The binder covered a surface made largely of loops, with a few helical patches, on a bacterial beta-lactamase family protein. It was an 84-residue minibinder that met this surface mainly through its first, second and fourth helices.

Target sequence: MKKALTCCALALALTSLSSMAKQDKMAVIDDQIASWVAQHNHSGAAIIIVKDDKPIFEKYYGGYTSQTEVHIASAGKWLAAATIASLVDDGVLSWDDPVRKWLPAFTDSKGDATLRQLFSHTSGYPDYQPANKPEDHYQTLTESVAHILPLPSVNPPGTTFNYGGLAMQVAGRMAEVASGKSWESLFQEHIAQPLGMTHTGFTPVSEEQGFSPMLAGGARTTLADYRRFLQMVAHNGQFEGRRILSTAAITMMQSDQLQGAKILPGAVNRYVQDVRGQARNDIYGLGEWREQVDNQGRPLLISSPGWAGSYPWIDKTNNSYGVILAKVNLSVAHKTGFNSFYAGPQLIPAIREALATQ

Starting binder: MDPEEIIFILREYAGSFTDPEEYNLMAQFLFEYERFKVNFNFDFELFKEAYEKLKKIYEEKGDEDSEVLKEMIEILFDEVKKER

Every structure here was predicted, and every verdict on binding was computed from those structures rather than measured. Each step mutated the incumbent, the best binder so far.

## Step 1: Positions 12 and 20

The first mutations were E to I at position 12 and P to H at position 20. In helix 1, binder E12 had hydrogen-bonded to target S74 and rested against A73 and W307. In helix 2, binder P20 had touched target H137 and Y138.

Our model suggested that the pair hindered recognition of the target, and it was dropped. The variant could not be placed reliably, so its contacts were unknown. Isoleucine's side chain cannot hydrogen-bond, a plausible cause, though neither mutation was tested alone.

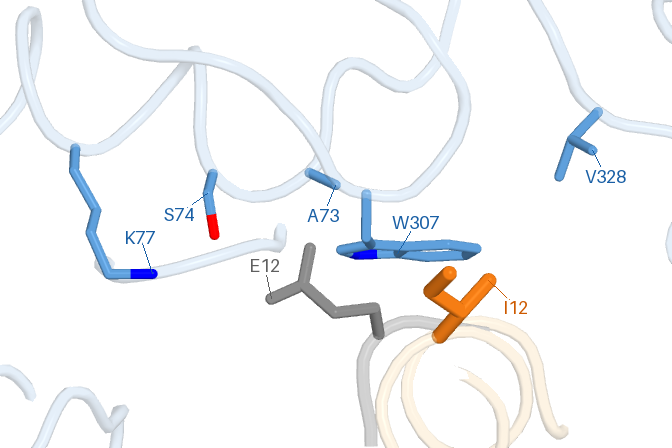
E to I at position 12, with the old side chain gray, the new one orange, and target residues including S74 and W307 blue. Here and below, any dashes link polar atoms that lie close in one sampled model; a bond that most other predictions lack is treated as absent in the text.

## Step 2: Positions 15, 31 and 34

This step combined G to Y at position 15, F to Y at position 31 and E to Q at position 34. The glycine had grazed target H71 and M214, the phenylalanine had lain against target Y128, P130 and L151, and the glutamate had met target Y128.

The triple mutant was predicted to perform better than the incumbent and replaced it. Binder Y15 now pressed against target M214 and G217, binder Y31 kept the same partners, and binder Q34 shifted to target D127. Filling the space beside the glycine may have helped, but the credit could not be divided.

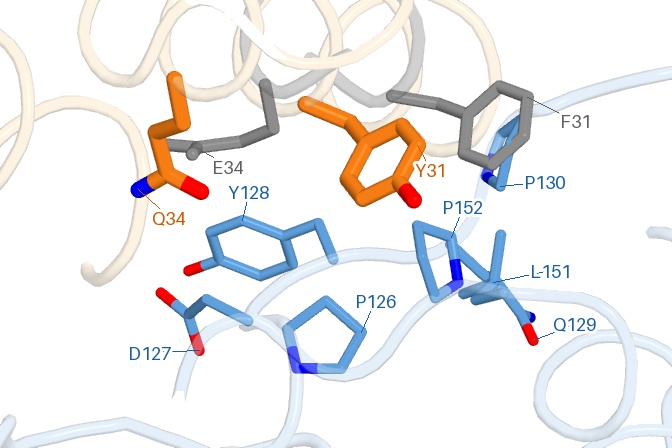
F to Y at position 31 and E to Q at position 34, near target D127, Y128, P130 and L151.

## Step 3: Positions 13 and 28

Next came Y to D at position 13 and Q to L at position 28. The tyrosine had contacted target W307 and L330, and the glutamine target A131.

Introducing both left the predicted affinity about the same, so the incumbent stayed. The aspartate kept target W307 but lost L330, while the leucine added target P134. Either these changes mattered little or they cancelled.

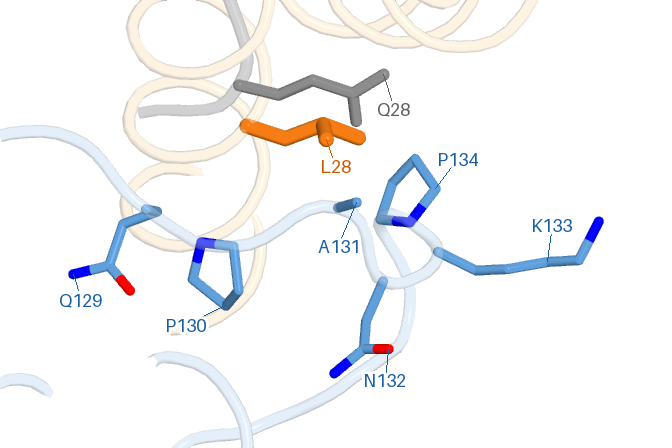
Q to L at position 28, beside target A131 and P134.

## Step 4: Position 16

The mutation S to F at position 16 replaced a helix 1 residue that had no consistent partner on the target.

In the model, this was a large improvement for binding, and it was carried forward. The ring settled against target H71, W307 and A308, probably burying surface that the small, polar serine had left uncovered.

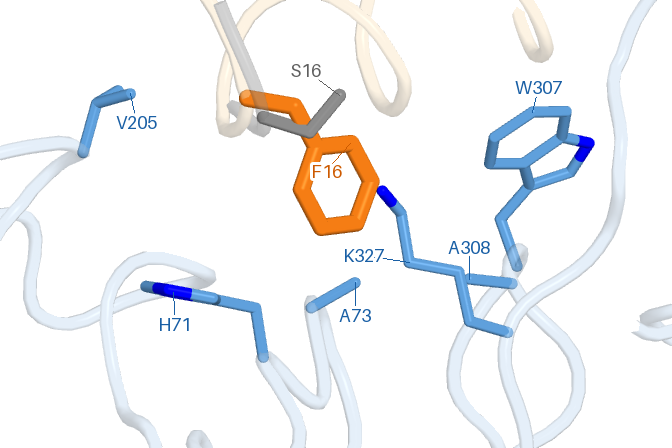
S to F at position 16, with target H71, W307 and A308.

## Step 5: Position 28

Here Q to L at position 28 was tried alone. In the current incumbent, the glutamine touched target P130 and hydrogen-bonded to the backbone of target A131.

Our model suggested little effect on recognition, and the mutation was not kept. The leucine made no lasting contact, so the glutamine's bond seemed dispensable. By extension, the aspartate in step 3 had probably been near neutral too.

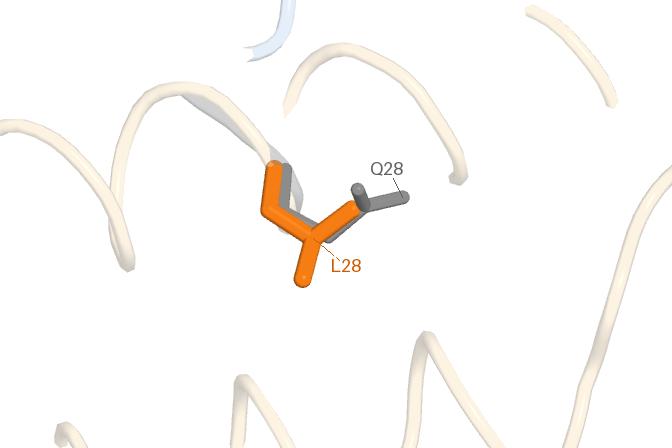
Q to L at position 28, with the old binder laid onto the new pose and no target residue near enough to draw.

## Step 6: Position 4

The mutation E to D at position 4 shortened an acidic side chain early in helix 1. The glutamate had touched target G266 and formed a salt bridge with target R270.

The aspartate form performed better in the prediction and became the incumbent. In that structure it only brushed target G266 and A267, so the contacts did not explain the gain.

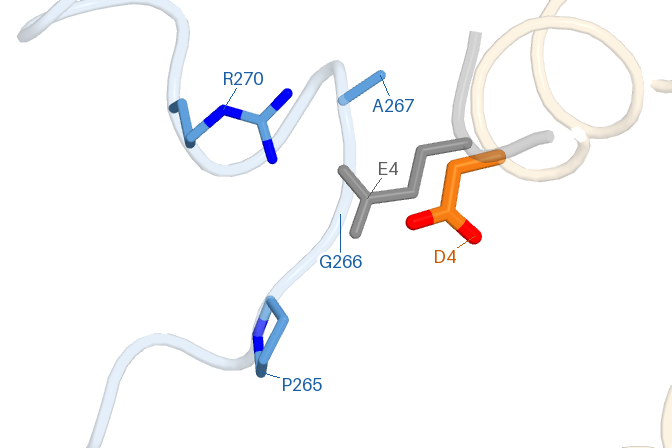
E to D at position 4, near target G266, A267 and R270.

## Step 7: Positions 27 and 35

Helix 2 received A to Q at position 27 and R to M at position 35. The alanine had just reached target Y128 and Q129, while the arginine had no regular partner.

Introducing the pair raised the predicted affinity, and both were retained. Binder Q27 lay against target Y128 and hydrogen-bonded to the backbone of target Q129, while the methionine skimmed target P152 and V154. Binder N24 also gained a hydrogen bond to the backbone of target P134. Better anchoring of this loop was a likely reason, although neither mutation was isolated.

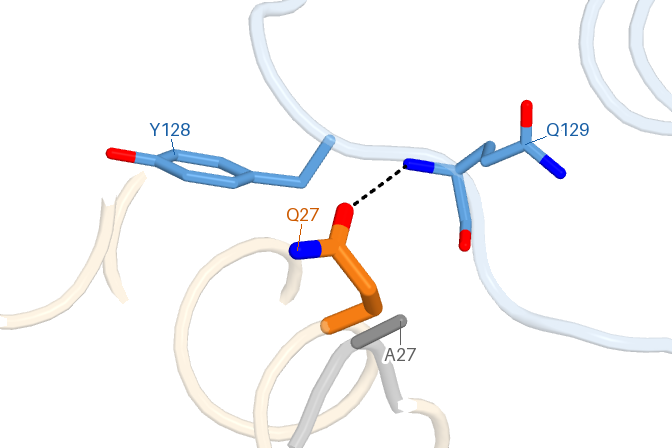
A to Q at position 27, with target Y128 and Q129.

## Step 8: Position 7

The mutation I to A at position 7 trimmed a helix 1 side chain in faint contact with target Y128.

This was computed to be neutral for binding and was set aside. The alanine's contact was also faint, suggesting that bulk here contributed little. Elsewhere, binder P20 gained target Y138 and binder D4 lost target A267.

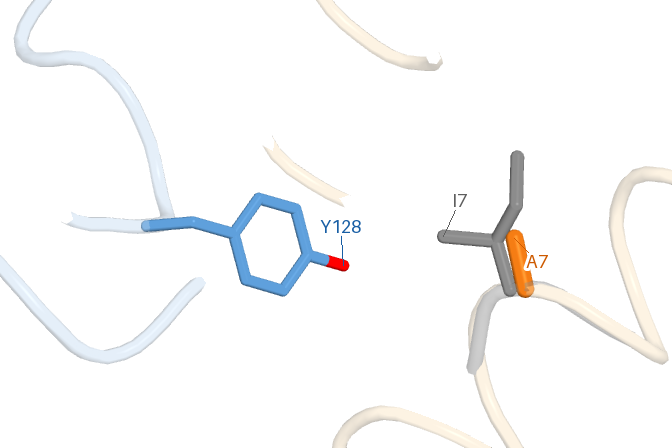
I to A at position 7, beside target Y128.

## Step 9: Positions 17 and 20

This step paired F to A at position 17 with P to S at position 20. The phenylalanine, in a loop, had made no persistent target contact, and the proline had leaned on target H137.

Our model suggested that recognition was essentially unaffected, and the incumbent stood. The alanine grazed target V205 and the serine hydrogen-bonded to target H137, perhaps an even trade for the proline's packing.

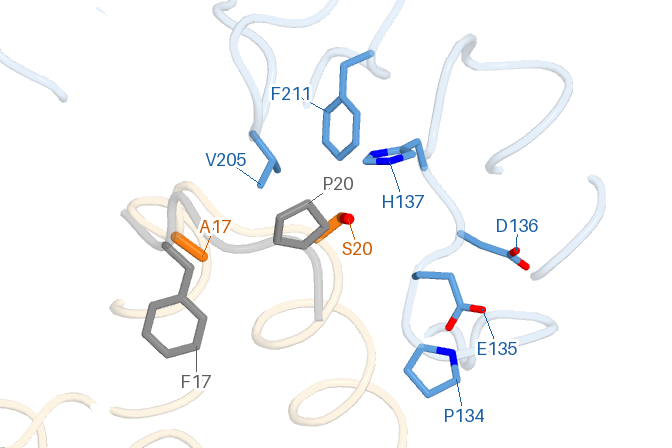
F to A at position 17 and P to S at position 20, with target H137 and V205.

## Step 10: Positions 9 and 68

The mutations were I to L at position 9 and V to I at position 68. Binder I9 had touched target W307, while binder V68, in helix 4, had sat against target L330, S331 and H334.

This form was predicted to perform far worse than the incumbent and was discarded. Both residues kept their partners, the leucine added target L330, and binder E64 gained a hydrogen bond to target S331. However, binder N24 and Q27 lost their bonds to the target backbone. The altered shapes may have shifted the whole binder, and either mutation could have been responsible.

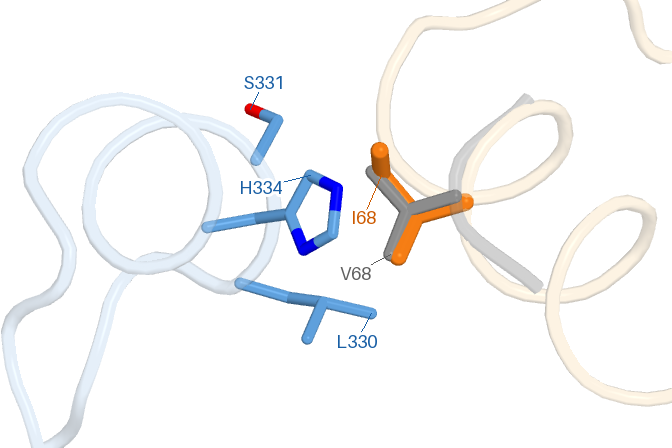
V to I at position 68, with target L330, S331 and H334.

## Step 11: Position 11

The mutation R to D at position 11 reversed a charge in helix 1. The arginine had formed a salt bridge with target D127, touched target Y128 and Y163, and hydrogen-bonded to the latter's backbone.

Introducing aspartate roughly preserved the predicted affinity, and the incumbent remained. Of those partners only target Y128 survived, while binder Y23 gained target F211. The contacts did not explain why the losses cost so little.

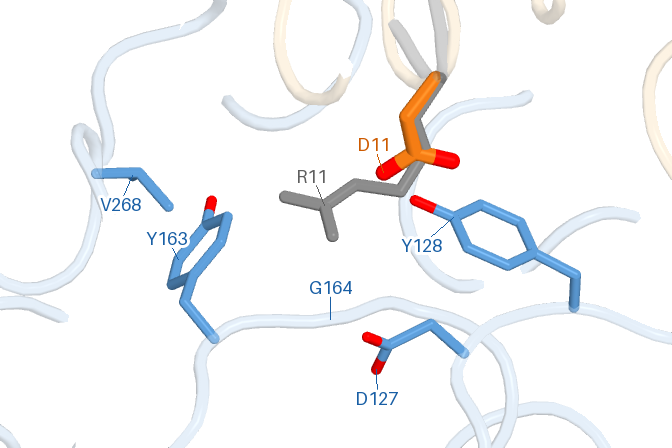
R to D at position 11, near target D127, Y128 and Y163.

## Step 12: Position 16

The mutation F to L at position 16 removed a ring that, in this incumbent, lay among target H71, A73, A308 and K327.

It was a predicted setback for binding, so phenylalanine stayed. The leucine reached only target H71. Binder Y15 gained target A73, but binder N24 lost target P134 and binder Q27 lost target Y128. Like serine, leucine apparently could not fill this site as the broad ring did.

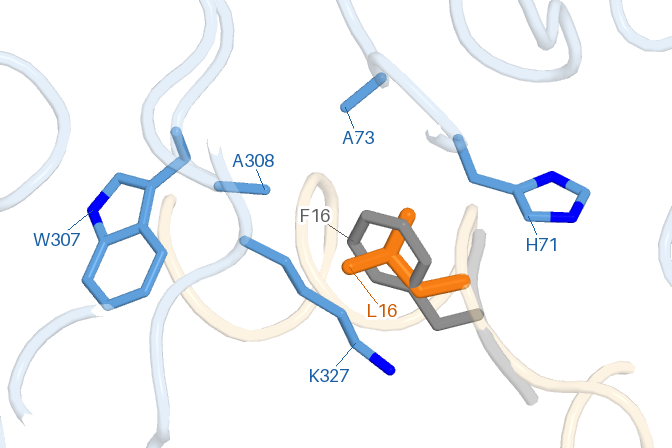
F to L at position 16, with target H71, A73, A308 and K327.

## Step 13: Positions 13, 20 and 24

This step combined Y to N at position 13, P to Q at position 20 and N to I at position 24. The tyrosine had touched target W307 and L330, and the proline target H137. Binder N24 had met target A131 and P134, hydrogen-bonding to the latter's backbone.

Our model suggested that the trio hindered recognition, and it was rejected. Binder N13 kept only target W307, binder Q20 kept target H137, and binder I24 kept only target A131. Binder Q27 also lost its hold on the loop, though binder Q28 gained a backbone bond there. Since positions 13 and 20 had tolerated some other substitutions, position 24 was the likeliest cause, but this was unproven.

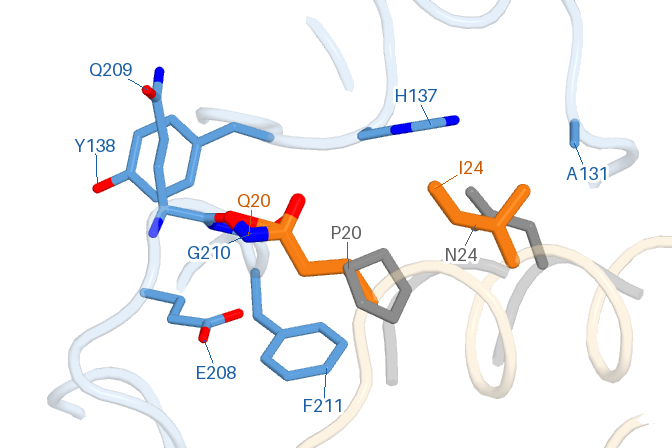
N to I at position 24 and P to Q at position 20, near target A131, H137 and Y138.

## The resulting binder

The best design was the incumbent from step 7, which also carried the mutations of steps 2, 4 and 6. It was predicted to bind far better than the start, with a confidently modelled interface.

Final binder: MDPDEIIFILREYAYFFTDPEEYNLMQQFLYEYQMFKVNFNFDFELFKEAYEKLKKIYEEKGDEDSEVLKEMIEILFDEVKKER

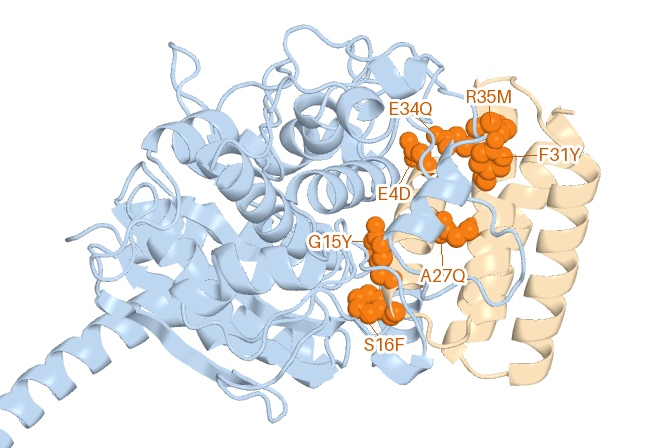
The final complex, with the target pale blue, the binder pale orange and the mutated side chains as orange spheres.

The predictions most clearly favored an aromatic ring at binder position 16, beside target H71 and A308. Nearby, binder F8 and I9 covered target W307, binder Y15 covered target M214, and binder E12 hydrogen-bonded to target S74. At position 4 they preferred aspartate, which reached target R270 in the final model.

Along helix 2, they favored designs with amides at positions 24, 27 and 34, bonding to the target loop from D127 to P134, and an aromatic residue at 31. In helix 4, nonpolar V68 and L69 covered target L330. Binder positions 7, 11 and 28 tolerated the substitutions tried. The predictions argued against leucine at 16, against pairing leucine at 9 with isoleucine at 68, and, less certainly, against nonpolar replacements at 12 and 24.